The starting design was a 79-residue helical minibinder, modelled against a mostly helical surface of MobC from Endozoicomonas montiporae.

Target sequence: MNPKSNNQQKGTEKPQWVDQLDRLNENIKVLEEKKARTLESLKKKRNKINRLRNSANKKIISLLGSMIIEAIKKSSIKPSLVSNLIKTHITNKTERNRLRNKEIFKPELYPFLYKNDDNKSDDLESNQTKESQPKDFKPL

Starting binder: QSLALKELKNLSREEMVLFLSAFAQIYKKFGGEEFMEELADFFLSVLKDPEDKEQFKEFMEAMKNGEDPEDFLEKVLSQ

This is the structural model for those sequences.
């Protein structure tokens, strides 16, 4: 390129190719500013979602827990499905004993929660859980 | 308990978003599809506001279609 315009280089006048580069640089700057604003908007949305989850997590968990308990009380969920979830995810005997609430888990629907030493002939429950198995529950 | 049912029947938009977000976490971690369907049917039976029912149905349809629940929640928040 030959930017040869002697009378054109004074002050504000620029060769044509310099003007084109200046336009491209300005367009790039505008695009970069748009990108930065978009990224900041996405960050604000993510932070809002995270804040809502953190600050209301306890309240919403309590509400959901209450609603799930009501569904179980009314047998709106098949007892077999509830039993499978308990057997799969709540394997600790102490935690299962905490589920012994006859108002929520009716014994005629969830008899496995209320068995104690009645299984003396089946001592496996009281002293065998130390077998090196990762889980003894499988999907039925 | 009656308070929980009353709160569900009258959720604000922001409360509905939080409810759906918590429901999605349970859906991912604990429920087989059949368990969550029966739980969803129960929630639909106690919601009174037709807009809340429709929003919950749309959310369940999105989850069944494999949509990311956070993408759905972002759509709701941007409205």
């Amino acid at each position: 390129m030959n930017p040869k315009s002697n009378n054109q280089q004074k002050g504000t006048e620029k060769p044509q190719w310099v003007d084109q580069l200046d336009r491209l640089n300005e367009n790039i700057k505008v695009l970069e500013e748009k990108k930065a604003r978009t990224l900041e908007s996405l960050k604000k949305k993510r932070n809002k979602i995270n804040r809502l989850r953190n600050s209301a997590n306890k309240k919403i968990i309590s509400l959901l827990g209450s609603m799930i308990i009501e569904a179980i009380k009314k047998s709106s969920i098949k007892p077999s499905l509830v039993s499978n979830l308990i057997k799969t995810h709540i394997t600790n005997k102490t935690e299962r004993n905490r589920l012994r609430n006859k108002e929520i888990f009716k014994p005629e629907l969830y008899p496995f929660l209320y068995k104690n030493d009645d299984n003396k002939s089946d001592d496996l429950e009281s002293n065998q859980t130390k077998e090196s198995q990762p889980k003894d529950f499988k999907p039925l | 308990q009656s308070l929980a049912l009353k709160e569900l029947k009258n959720l604000s938009r922001e409360e509905m978003v939080l409810f759906l977000s918590a429901f999605a976490q349970i859906y991912k971690k604990f429920g087989g599809e059949e368990f969550m369907e029966e739980l969803a049917d129960f929630f639909l039976s106690v919601l009174k506001d037709p807009e809340d029912k429709e929003q919950f149905k749309e959310f369940m349809e999105a989850m069944k279609n494999g949509e990311d629940p956070e993408d759905f929640l972002e759509k709701v928040l941007s409205q």

Binder helices 1, 2 and 3 laid hydrophobic side chains over a patch that included target I60, L64, M67, I68 and I77. Acidic residues flanked this core, with binder E15 pairing with target K59, binder E34 and E38 with target K78, and binder E70 with target R53. Every structure and binding outcome here was computed, with nothing measured in the lab. Each round began from the best design so far, and swaps always refer to the binder.

## Round 1: E34F

E34, on helix 3, formed a salt bridge with target K78 and rested against target L81. With E34F in place, the target was predicted to be engaged far worse than by the starting design. No reliable pose emerged, and the swap was dropped. Phenylalanine cannot pair with a lysine's charge as glutamate does, which may explain the loss.

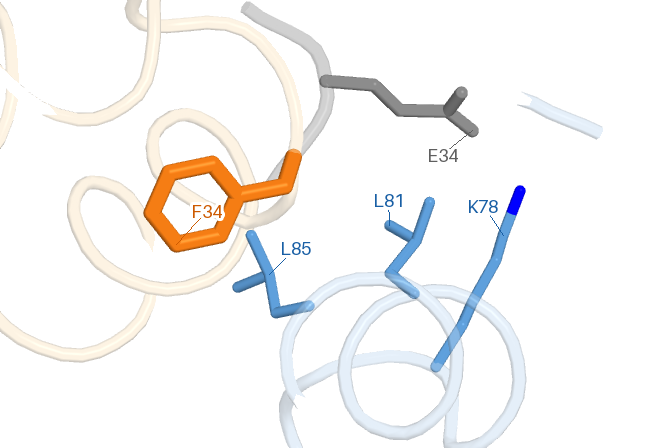
E34F overlaid on the earlier pose, with the old side chain gray, the new one orange, and target K78, L81 and L85 blue. Here and below, any dashes link polar atoms that lie close in one sampled model; the text follows the consensus of the predictions, so the two can differ.

## Round 2: L18W/E34F

L18, on helix 2, lay against target L52, A56 and I60, while E34 held target K78. Predicted binding went sharply down with L18W/E34F, and the binder's placement became uncertain. Tryptophan may have been too bulky, but E34F had already done badly alone, so all one can say is that L18W did not rescue it.

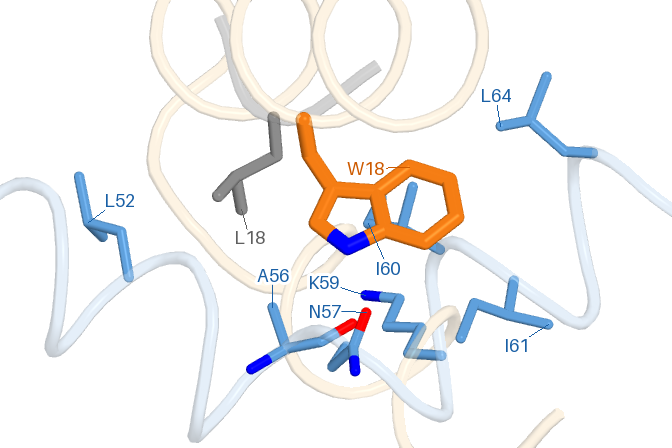
L18W overlaid on the earlier pose, near target L52, A56 and I60.

## Round 3: A4I/F35L

A4, on helix 1, only grazed target L63 and S66, whereas F35, on helix 3, sat among target I77, L81 and L85. The computed effect of A4I/F35L was much weaker binding. There was no dependable complex to inspect. Shrinking the well-packed phenylalanine seemed the likelier cause, though the two swaps were not separated.

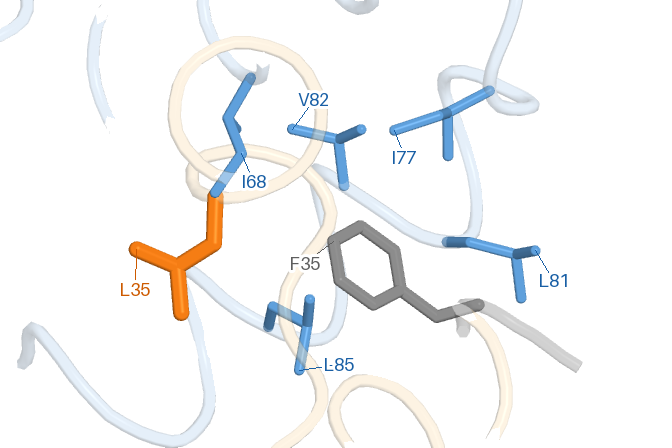
F35L on the earlier pose, among target I77, L81, V82 and L85.

## Round 4: E38I

E38, on helix 3, touched target I77 and gripped target K78 through both a salt bridge and a hydrogen bond to its backbone. With E38I, modelled engagement was far poorer than for the best design so far, and no convincing pose remained. An isoleucine side chain can make neither polar interaction, so the swap probably removed an anchor.

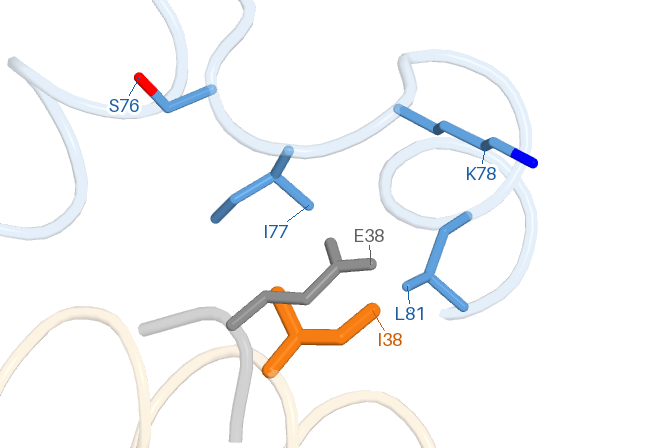
E38I beside target S76, I77, K78 and L81.

## Round 5: E70K

Binder E70, on helix 5, lay against target R53 and formed a salt bridge with it. Expected binding fell steeply with E70K, leaving the docking unresolved. The charge reversal plausibly turned attraction into repulsion along a stretch of target rich in lysine and arginine.

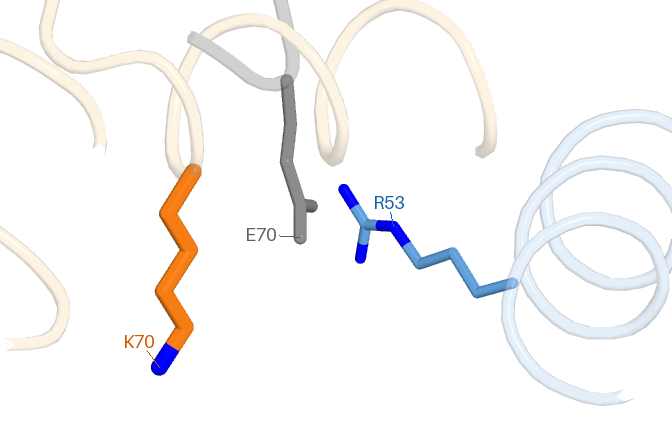
E70K on the earlier pose, next to target R53.

## Round 6: E34Y/L39M

E34 contacted target K78 and L81, and L39, also on helix 3, nestled against target I68 and I77. The predicted result of E34Y/L39M was a much weaker interaction, with no trustworthy arrangement of the chains. Tyrosine, like phenylalanine, removed the charge at position 34. That might have been enough, so methionine's own effect stayed unknown.

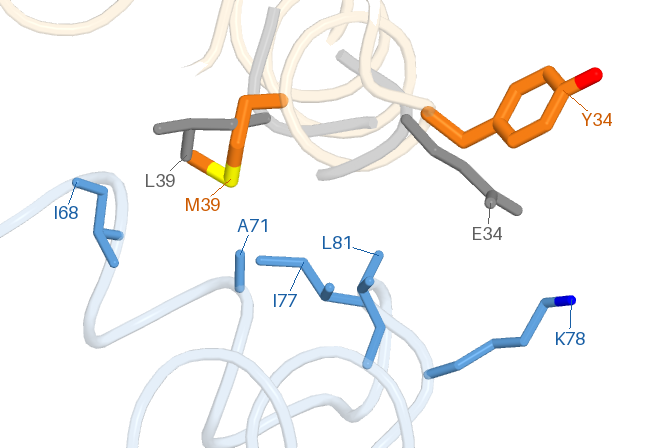
E34Y and L39M with target I68, A71, I77, K78 and L81.

## Round 7: G31M/E38Y

G31 sat in a loop without lasting target contact, while E38 held the side chain and backbone of target K78. With G31M/E38Y in place, the target was predicted to be held far less well, and the pose was unreliable. Losing the carboxylate could account for this, but so could replacing a loop glycine, which permits backbone angles that other residues resist.

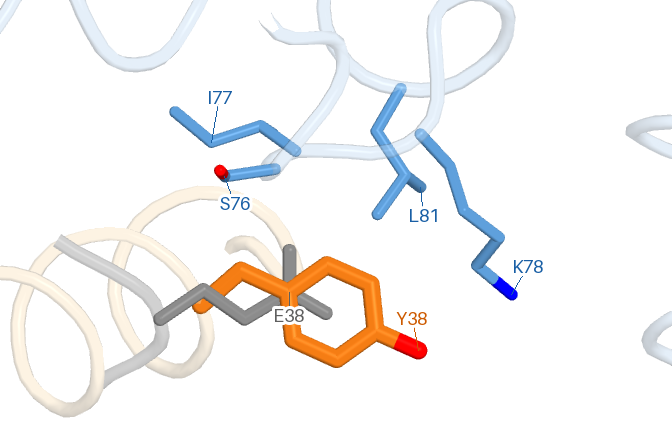
E38Y beside target S76, I77, K78 and L81.

## Round 8: F35I/E74S

F35 was lodged against target I77, L81 and L85, and binder E74, on helix 5, just brushed target I49. Computed binding dropped a long way with F35I/E74S, and no clear binding mode survived. Isoleucine is smaller than phenylalanine and branches near the backbone, so it may have fitted poorly, although E74S could also have contributed.

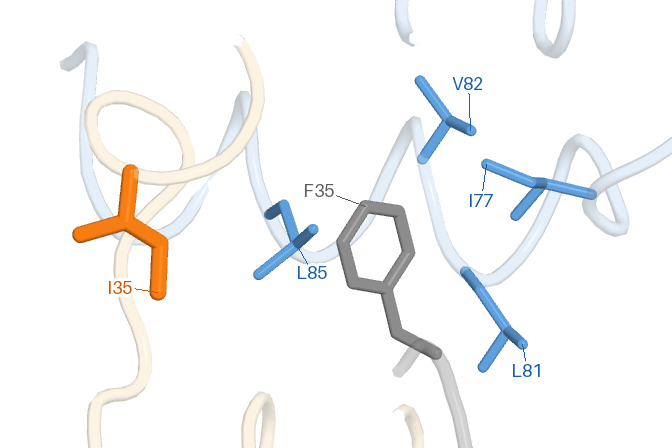
F35I on the earlier pose, with target I77, L81, V82 and L85.

## Round 9: F35M

Here F35 was changed alone, within the same cluster of target I77, L81 and L85. The expected effect of F35M was far weaker binding. The binder could not be placed with confidence, even though methionine is hydrophobic and adaptable. Together with the leucine and isoleucine variants, this suggested that the site needed the size or flat shape of a ring.

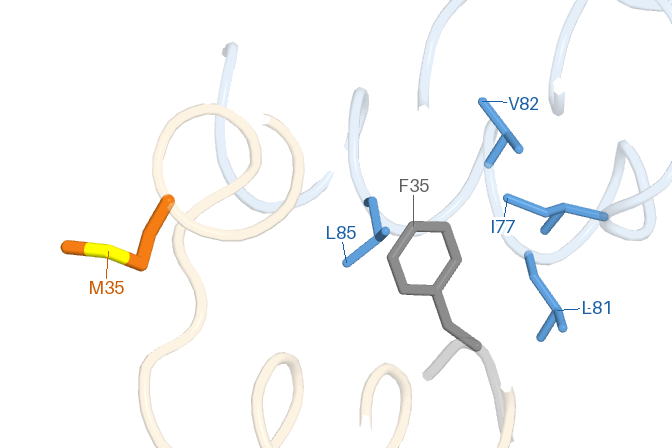
F35M on the earlier pose, facing target I77, L81, V82 and L85.

## Round 10: S21D

S21, on helix 2, made a hydrogen bond to target R53. With S21D, the target was engaged far worse in the prediction than by the best design so far. No firm pose was found, and the old contacts did not explain why, since aspartate would seem a natural partner for arginine.

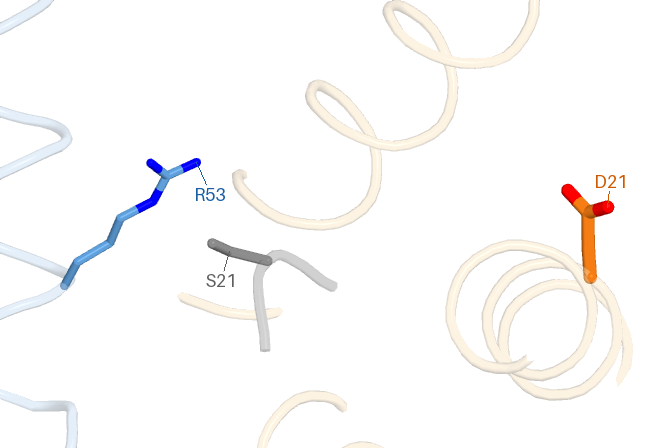
S21D on the earlier pose, beside target R53.

## Round 11: L8M/L39V

L8, on helix 1, leaned on target M67, and L39 on target I68 and I77. Modelled binding went far down with L8M/L39V, leaving no credible new contacts to read. Valine is shorter than leucine and less comfortable in a helix, which may have loosened the core, but L8M could not be ruled out.

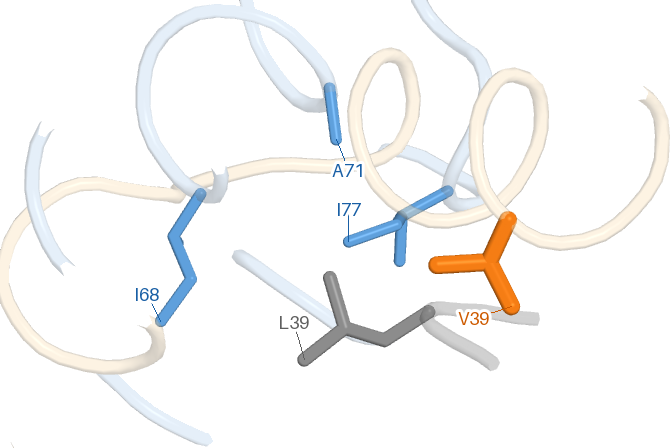
L39V on the earlier pose, near target I68, A71 and I77.

## Round 12: A22M/E38Y

A22, on helix 2, made only glancing contact with target I60 and L64, while E38 was tied to target K78. A22M/E38Y was predicted to weaken binding greatly, and the complex was poorly defined. Methionine may have crowded the interface, but every variant lacking E38 had fared badly, consistent with a need for its polar grip.

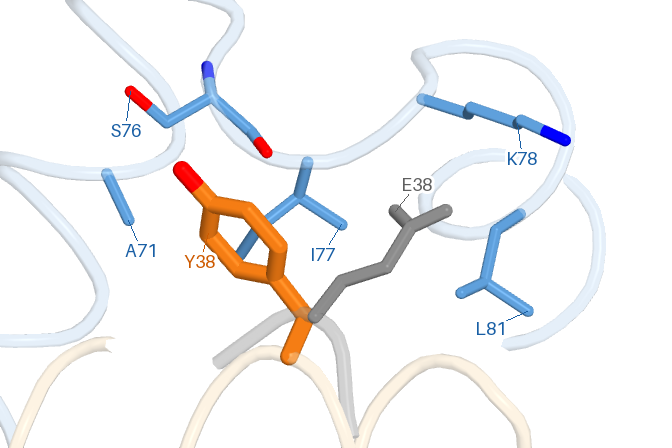
E38Y with target A71, S76, I77, K78 and L81.

## Round 13: A22S/F42Q

A22 lightly touched target I60 and L64, and F42, on helix 3, spread across target M67, E70, A71 and S76. With A22S/F42Q in place, computed engagement was much worse and the pose doubtful. Both swaps put polar groups near nonpolar surface, and losing the ring probably cost packing. The starting design remained the best design so far, with no swap yet kept.

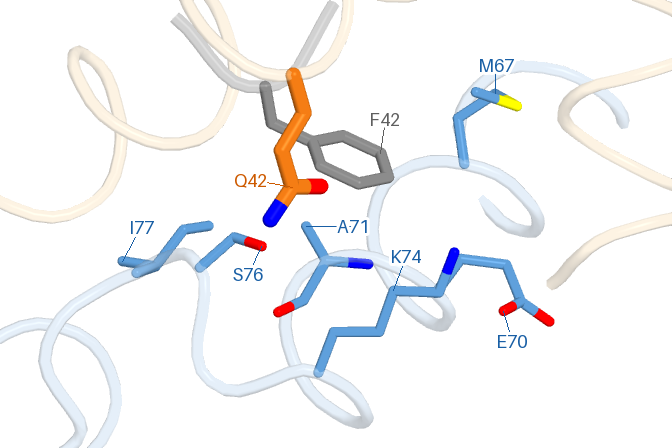
F42Q on the earlier pose, near target M67, E70, A71 and S76.

## Round 14: F42Y

F42, with its contacts to target M67, E70, A71 and S76, was now changed alone. Predicted binding went up with F42Y, and this became the best design so far.

Y42 kept only target A71 and S76. Elsewhere, binder L11 and F19 gained contact with target L63, while binder L18, S21 and L77 lost their respective contacts with target L52, R53 and I49. Tyrosine preserved the ring and added a hydroxyl that may have suited this partly polar edge. No new hydrogen bond appeared, however, so the gain might instead have come from the binder settling differently.

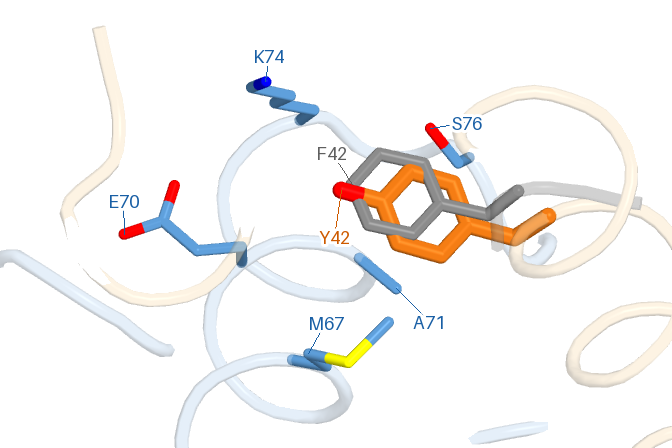
F42Y beside target M67, E70, A71, K74 and S76.

## Round 15: E15L

In the F42Y design, E15 on helix 2 formed a salt bridge with target K59 and touched target I60. The modelled effect of E15L was much weaker binding, so it was not kept. L15 scarcely reached target I60, suggesting that a charge pair had been given up with no useful packing in return.

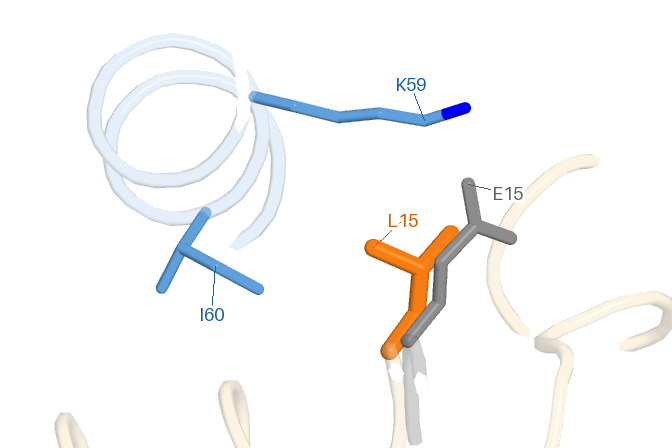
E15L next to target K59 and I60.

## Round 16: L8F/L18N

L8 rested on target M67, and L18 on target A56 and I60. With L8F/L18N in place, the target was predicted to be engaged better than by the best design so far, and both swaps were carried forward alongside F42Y.

F8 stayed on target M67, and N18 retained only target I60. Binder A4 also picked up target S66, and binder E7 target L63. The larger ring may have seated helix 1 more snugly, while asparagine may have suited the polar surroundings of target R51 and N54. Neither swap was tried alone, so neither could take the credit.

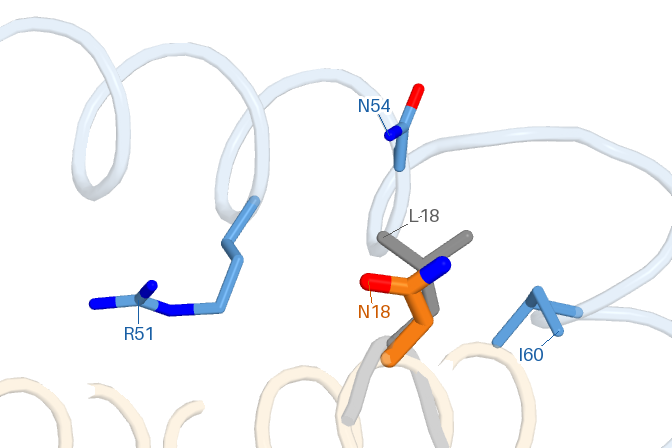
L18N with the old binder overlaid on the new pose, near target R51, N54 and I60.

## Round 17: Y42R

Y42 lay against target A71 and S76. Expected binding fell sharply with Y42R, which gave no reliable pose and was discarded. Both arginine and glutamine at this position had now appeared in poor variants, suggesting that a flexible polar chain could not stand in for an aromatic ring.

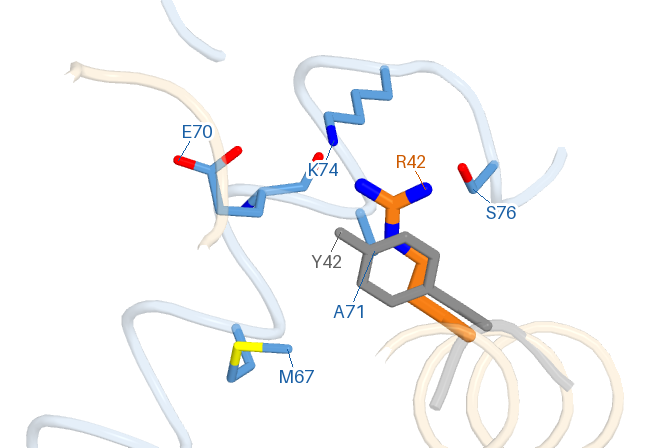
Y42R on the earlier pose, with target M67, E70, A71, K74 and S76.

## The final design

The best design overall carried L8F/L18N/F42Y and was predicted to bind far better than the start, with a confidently modelled interface.

Final binder: QSLALKEFKNLSREEMVNFLSAFAQIYKKFGGEEFMEELADYFLSVLKDPEDKEQFKEFMEAMKNGEDPEDFLEKVLSQ

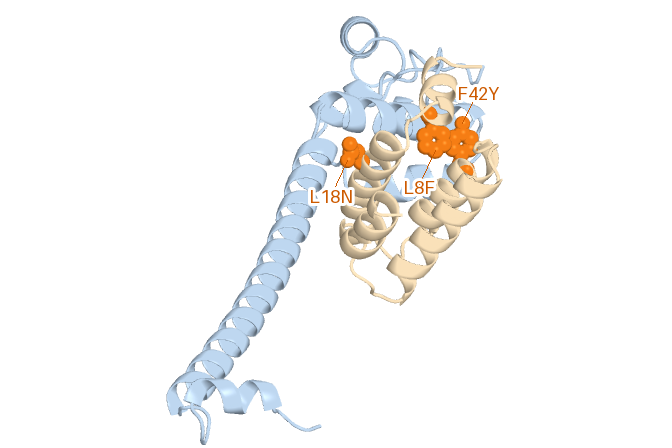
The whole final complex, with the target pale blue, the binder pale orange, and the L8F, L18N and F42Y side chains as orange spheres.

The predictions favored a hydrophobic core with well-placed rings. Binder F35 sat against target I77, V82 and L85, and binder L39 against target I68 and I77. Binder F8, F19 and F43 together covered target L63, L64 and M67, although F19 and F43 were never varied. Binder position 42 did best with an aromatic side chain, tyrosine ahead of phenylalanine, and position 18 accepted asparagine in the company of F8.

Around that core, the predictions favored acidic side chains facing the target's basic ones. Binder E34 and E38 held target K78. In the final model, binder D68 paired with target K48, and binder E70 and E74 with target R51, so E70 had changed partners. Glutamate was also preferred to leucine at binder position 15, although its salt bridge was absent from the final interface.

The changes to avoid, by these predictions, were trading the glutamates at binder positions 15, 34 and 38 for hydrophobic or aromatic residues, reversing the charge at 70, and removing the rings at 35 or 42. Extra negative charge was not automatically welcome either, as S21D showed.